A helical glutamate of the target sat at the heart of the binding site, flanked by valines and close to a loop aspartate. The target was a chorismate mutase domain-containing protein from Candidatus Nanohaloarchaea, possibly a single domain of it, and the binder was a nanobody. All structures and binding effects described here were computed, and none was measured.

Target sequence: MDIEEARRDIDQANKNIVSDVRDRMDAVLEIADRKGREDAEIRDREREEEVKQQFEDLYESKKLPPERGREMAELLIETAVDVQEEVLDR

Starting nanobody: EVQLVESGGGLVQAGESLRLSCAASGSSVEPSFMGWYRQPPGKQREGVAAIFSYGFEYYAESVKGRFAISKANAKNTVYLQMNSLRPEDTAVYYCKVKIGGESYWGQGTQVTVSS

Co-folded model of the target and the binder:
Amino acid sequence: MDIEEARRDIDQANKNIVSDVRDRMDAVLEIADRKGREDAEIRDREREEEVKQQFEDLYESKKLPPERGREMAELLIETAVDVQEEVLDR
Amino acid sequence: EVQLVESGGGLVQAGESLRLSCAASGSSVEPSFMGWYRQPPGKQREGVAAIFSYGFEYYAESVKGRFAISKANAKNTVYLQMNSLRPEDTAVYYCKVKIGGESYWGQGTQVTVSS
Repeated sequence: MDIEEARRDIDQANKNIVSDVRDRMDAVLEIADRKGREDAEIRDREREEEVKQQFEDLYESKKLPPERGREMAELLIETAVDVQEEVLDR
Repeated sequence: EVQLVESGGGLVQAGESLRLSCAASGSSVEPSFMGWYRQPPGKQREGVAAIFSYGFEYYAESVKGRFAISKANAKNTVYLQMNSLRPEDTAVYYCKVKIGGESYWGQGTQVTVSS
């Protein structure tokens, strides 16, 4: 199996990852819009820990290093917080 | 010294359109964020629409399909096209821009939609 084929597979996986990050962002902003009508906080530390644990478990289920799953979740959470703080006057 | 000039507000009937604009002057740096917010009578200020320098657009659910945000980068200007206006869109509309890590707010423009 040649390197160029493997690189194409990586490139496609990267595109899929970013597409899912965008879908995640859209869903987060829809939730934030509904909470905004209730004057809810942007950050929910308990929910954030649930998401980090979810990613840890998902990584483990795929036999990937679980702590990197928590780091991935943290990055996605902070990306979403950054966008929410700009669009929702809070 | 950054200054924001908002325009385009006014009194219209339900179903009509308005176009708001907000020009940022006093900086040659492109804004990383430009957005519109509104404060309806007796309510807290809420986000309406926003556009990031990297192209992400946000719309509040209540305005999707009716409002469109756009920008003119060469003029550091953001626009809000408001179509199919409803009485519940009545509010003071504010623009916000972020330049060099600092956020700036306009003084607001009144939009009143009568039935």

Residues were numbered sequentially along each chain, without an antibody scheme. In the starting model, that glutamate, Glu86, formed salt bridges with the binder's CDR3 residues Lys96 and Lys98. Binder Phe33 in CDR1 and Phe52, Phe56 and Tyr58 in CDR2 covered a largely nonpolar surface that included target Met25, Leu29, Val83 and Val87. This design was the first running best.

When p.Phe33Asn and p.Tyr58Phe were introduced into the binder, the complex was predicted to be far weaker. Phe33 had rested on target Glu86 and Val87, and Tyr58 on Leu29 and Val87. The variant had no reliable pose. Trading a ring for a small amide may have uncovered Val87, but the two replacements were not separated.

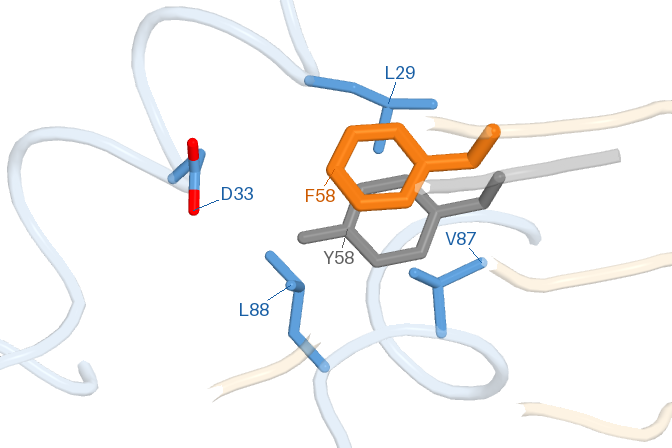
Binder p.Tyr58Phe near target Leu29, Asp33 and Val87, with the old side chain gray, the new one orange and target residues blue. Dashes in these pictures mark polar contacts in a single prediction; the discussion ignores those that don't recur across predictions.

The pair p.Phe56Lys and p.Lys98Asn seemed to hurt predicted binding badly. Binder Phe56 had lain against target Arg22, Met25, Leu29 and Val83, while Lys98 paired with Glu86. No dependable complex emerged, plausibly because a positive charge entered a greasy patch beside an arginine while another was withdrawn from a salt bridge.

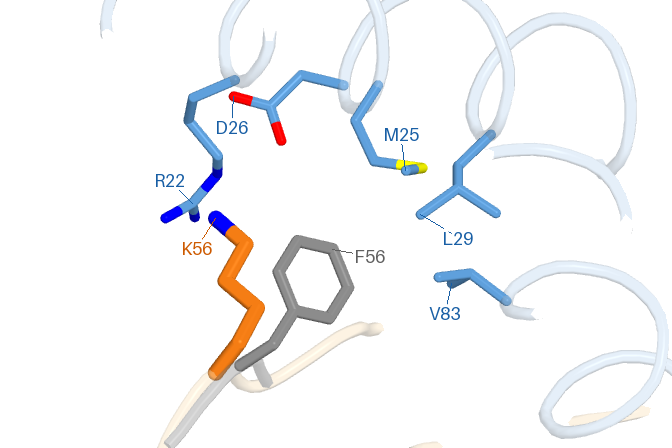
Binder p.Phe56Lys, laid onto the earlier pose, beside target Arg22, Met25, Leu29 and Val83.

Against the target, the variant with p.Phe33His and p.Phe56Asp was predicted to perform far worse than the running best. Both nonpolar rings gave way to more polar groups, and the binder's placement became uncertain. Burying aspartate against target Met25 and Leu29 would probably strip water from its charge with little in return.

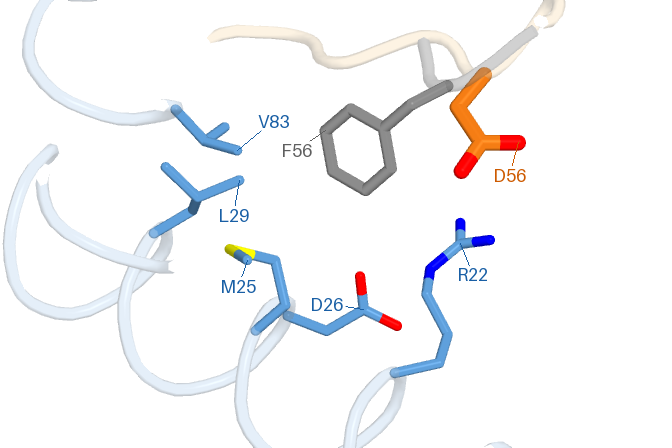
Binder p.Phe56Asp, superposed on the earlier pose, near target Arg22, Met25, Asp26 and Leu29.

Modelled binding after p.Tyr54Val and p.Phe56Tyr deteriorated sharply. Binder Tyr54 in CDR2 had only grazed target Val83, whereas Phe56 sat on the nonpolar patch. An added hydroxyl may have suited that patch poorly, or valine may have altered the loop, but there was no trustworthy pose to decide the matter.

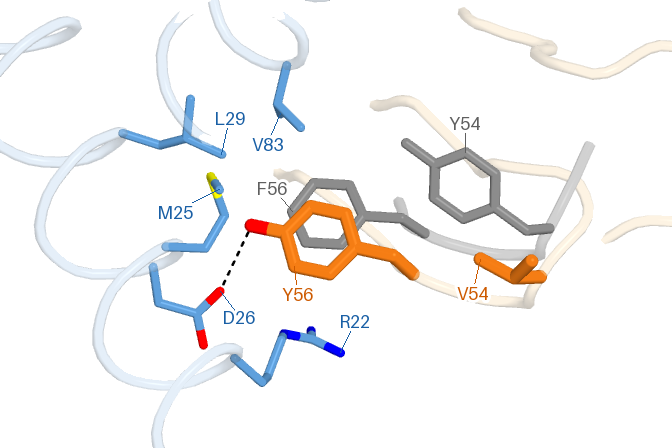
Binder p.Phe56Tyr and p.Tyr54Val with target Met25, Leu29 and Val83.

With p.Phe33Asn and p.Tyr54Phe, the computed complex was much weaker. Its geometry was unsettled. Binder position 54 lost only a hydroxyl at the rim, so removal of the ring covering target Glu86 and Val87 seemed the likelier cause, though this was not isolated.

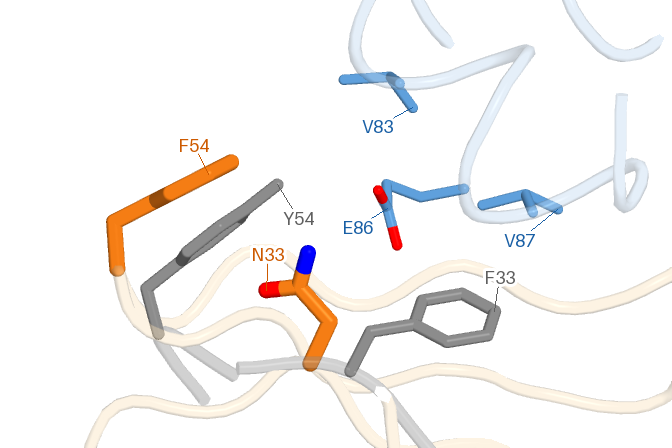
Binder p.Phe33Asn and p.Tyr54Phe with target Val83, Glu86 and Val87.

Combining p.Phe33Ile and p.Tyr58Ile appeared to do great harm to predicted binding. Both original rings had touched target Val87, and no credible arrangement was found without them. Since isoleucine is also nonpolar, the result suggested that a flat shape or longer reach mattered at one or both positions.

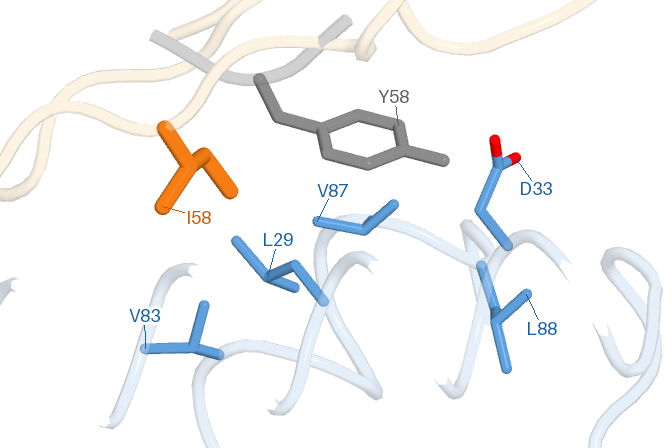
Binder p.Tyr58Ile near target Leu29, Asp33 and Val87.

The variant carrying p.Ser53Asp and p.Phe56Leu performed far better than the running best in the predictions. Binder Leu56 kept the contacts with target Met25, Leu29 and Val83 but dropped the one with Arg22. Position 53 in CDR2 had no persistent target contact before or after. Elsewhere, binder Tyr37 gained a hydrogen bond to the backbone of target Val87, and Tyr58 now leaned on and hydrogen-bonded to target Asp33. The smaller leucine may have let the binder settle more snugly, although an indirect effect of Asp53 remained possible. Both replacements were carried forward in the new running best.

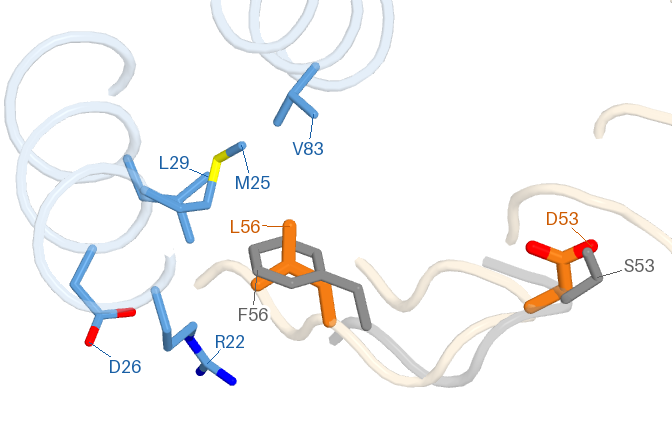
Binder p.Phe56Leu and p.Ser53Asp with target Arg22, Met25, Leu29 and Val83.

After p.Pro31Ala and p.Leu56Phe, predicted binding fell steeply. Binder position 31 in CDR1 had no lasting target contact in either form. The restored Phe56 reached target Arg22 again and binder Glu61 pressed against the like-charged target Glu30, while Tyr58 lost its packing on target Asp33. This fitted the idea that a bulkier residue at 56 shifted the binder unfavorably.

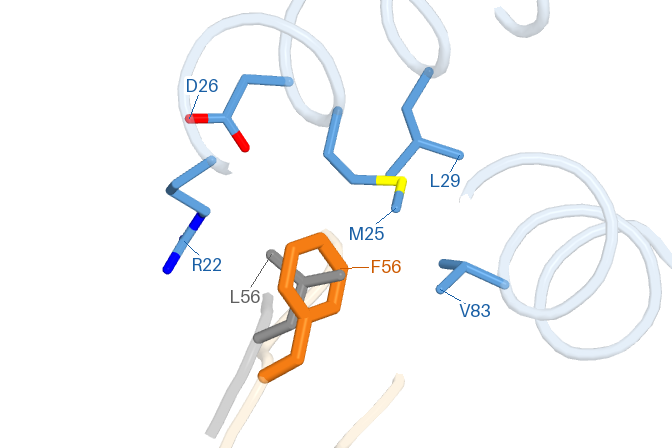
Binder p.Leu56Phe beside target Arg22, Met25, Leu29 and Val83.

Once p.Tyr54Asp and p.Tyr58Ile were introduced, the complex was expected to be far weaker. Binder Tyr58 had spanned target Leu29, Asp33 and Val87, and the new contacts could not be assigned. Isoleucine may have covered that stretch poorly, and extra negative charge next to binder Asp53 may have disturbed the loop.

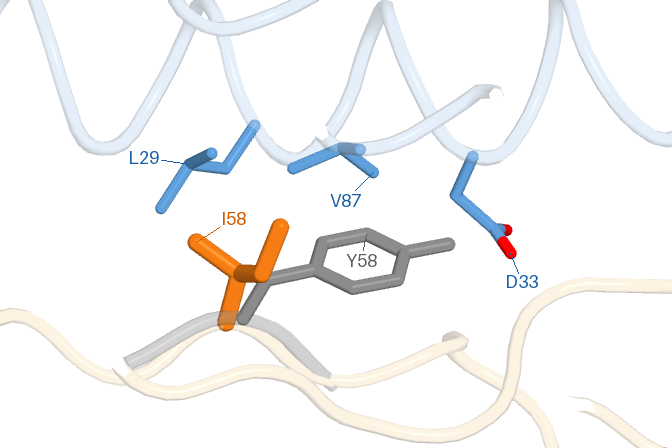
Binder p.Tyr58Ile, overlaid on the earlier pose, with target Leu29, Asp33 and Val87.

Together, p.Tyr58Leu and p.Lys96Tyr seemed very damaging to computed binding. In the running best, binder Lys96 formed salt bridges with target Glu86 and Asp89, which a neutral tyrosine could not retain. The ring at 58 was lost too, and either loss might explain why no convincing pose remained.

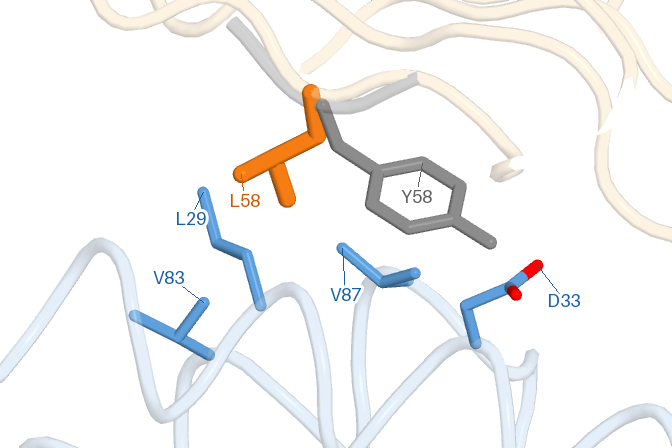
Binder p.Tyr58Leu, placed on the earlier pose, near target Leu29, Asp33 and Val87.

Against the target, the p.Tyr54Lys and p.Leu56Phe variant was predicted to fall far short of the running best. It could not be placed reliably. A return to phenylalanine at 56 again accompanied a loss, though a charged lysine near target Val83 could also have contributed.

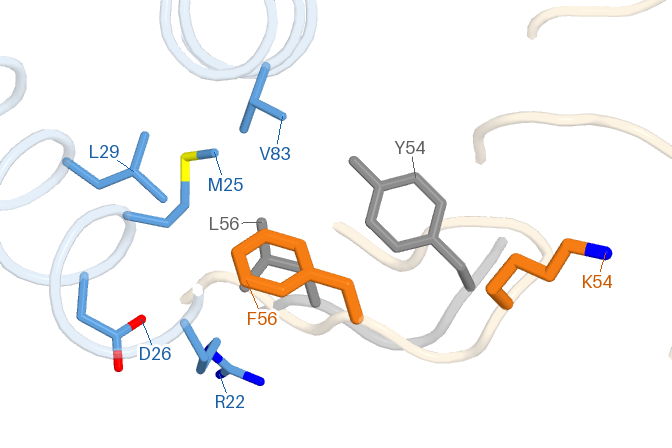
Binder p.Leu56Phe and p.Tyr54Lys with target Arg22, Met25, Leu29 and Val83.

Predicted binding after p.Gly100Asp and p.Ser103Thr remained comparable. In the binder's CDR3, position 100 still made no regular target contact, and Thr103 just brushed target Asp89. Binder Lys96 gained a hydrogen bond to the backbone of target Glu86, while the backbone of binder Glu61 lost one to target Asp33. These shifts may have offset each other, and neither replacement was kept.

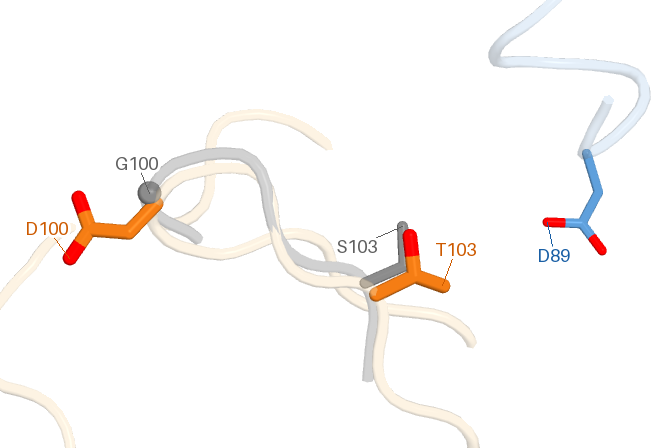
Binder p.Ser103Thr and p.Gly100Asp with target Asp89.

When p.Tyr54His and p.Leu56Ser were made, the modelled complex was much weaker. No clear binding mode survived. Serine was probably too small and polar to cover target Met25, Leu29 and Val83 as leucine had, although histidine's share of the loss was unknown.

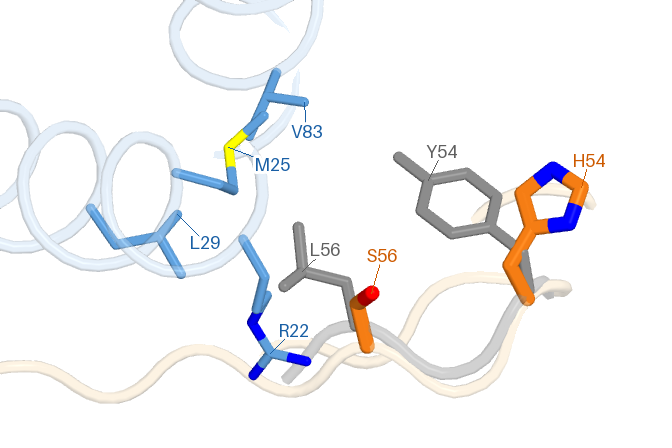
Binder p.Leu56Ser and p.Tyr54His, laid onto the earlier pose, near target Met25, Leu29 and Val83.

The replacements p.Phe52Val and p.Lys98Tyr seemed to impair predicted binding severely. Binder Phe52 had stretched across target Val83, Glu86 and Val87, and Lys98 had supplied a countercharge to Glu86. The variant's pose was doubtful, but shrinking one side chain and neutralizing the other presumably loosened the hold on that helix.

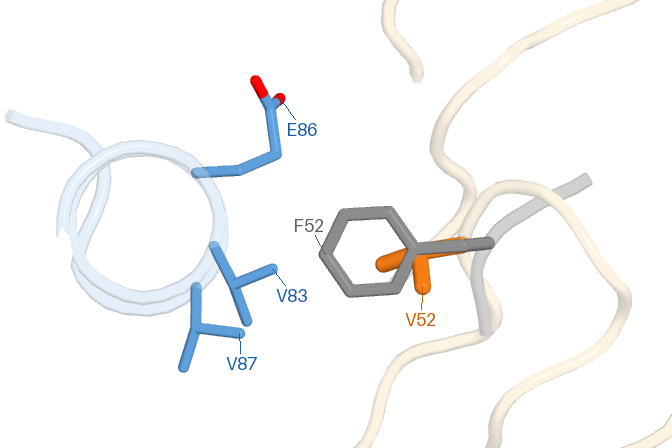
Binder p.Phe52Val, superposed on the earlier pose, with target Val83, Glu86 and Val87.

The variant with p.Glu57Gly and p.Tyr58Val was computed to perform far worse than the running best. Binder Glu57 had only skimmed target Leu29, whereas Tyr58 lay firmly against it. With no well-defined complex to inspect, a floppier CDR2 from glycine and lost coverage from the short valine were both plausible causes.

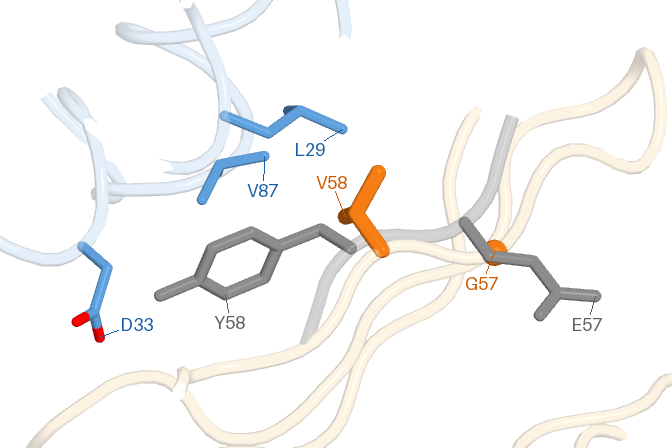
Binder p.Tyr58Val and p.Glu57Gly, overlaid on the earlier pose, near target Leu29, Asp33 and Val87.

Predicted binding of the target after p.Pro31Ala and p.Tyr58Phe improved. Binder Phe58 stayed against target Leu29, Asp33 and Val87 without the hydrogen bond to Asp33, and Ala31, like proline, had no stable target contact. Binder Lys96 gained a hydrogen bond to the backbone of target Glu86, while Tyr37 ceased to rest on target Asp89. The ring at 58 thus seemed to matter more than its hydroxyl, but the contacts did not clearly explain the gain. Each replacement had earlier appeared in a losing pair, a reason not to judge one by its company. Both were carried forward.

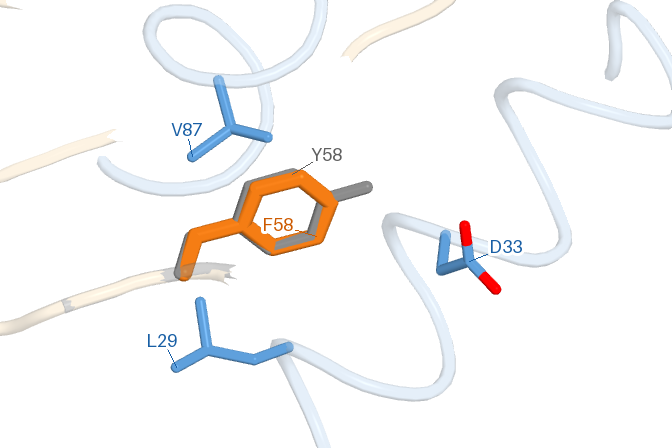
Binder p.Tyr58Phe beside target Leu29, Asp33 and Val87.

The best design overall combined p.Pro31Ala, p.Ser53Asp, p.Phe56Leu and p.Tyr58Phe. It had a confidently modelled interface and was predicted to bind far better than the starting nanobody.

Final sequence: EVQLVESGGGLVQAGESLRLSCAASGSSVEASFMGWYRQPPGKQREGVAAIFDYGLEFYAESVKGRFAISKANAKNTVYLQMNSLRPEDTAVYYCKVKIGGESYWGQGTQVTVSS

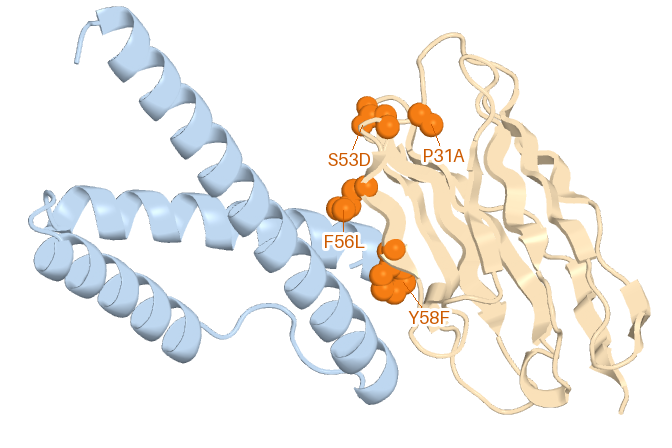
The whole final complex, with the target pale blue, the binder pale orange and side chains that differ from the start as orange spheres.

The predictions favored a binder that covered the target's nonpolar helical surface and met its acidic edge with positive charge. That meant phenylalanines at binder positions 33, 52 and 58 around target Val87, and a medium-sized nonpolar leucine at 56 against Met25, Leu29 and Val83. Binder Lys96 and Lys98 paired with target Glu86, and Lys96 also with Asp89. In the binder's framework, which was never varied, Arg45 and Trp105 met target Asp89, Tyr37 bonded to the backbone of Glu86 and Val87, and the Glu61 backbone bonded to Asp33. Because replacements always came in pairs, these preferences remained inferences. The predictions disfavored variants with polar or aliphatic side chains in place of the rings at 33, 52 and 58, with aromatic, charged or small polar residues at 56, or without one of the lysines facing Glu86.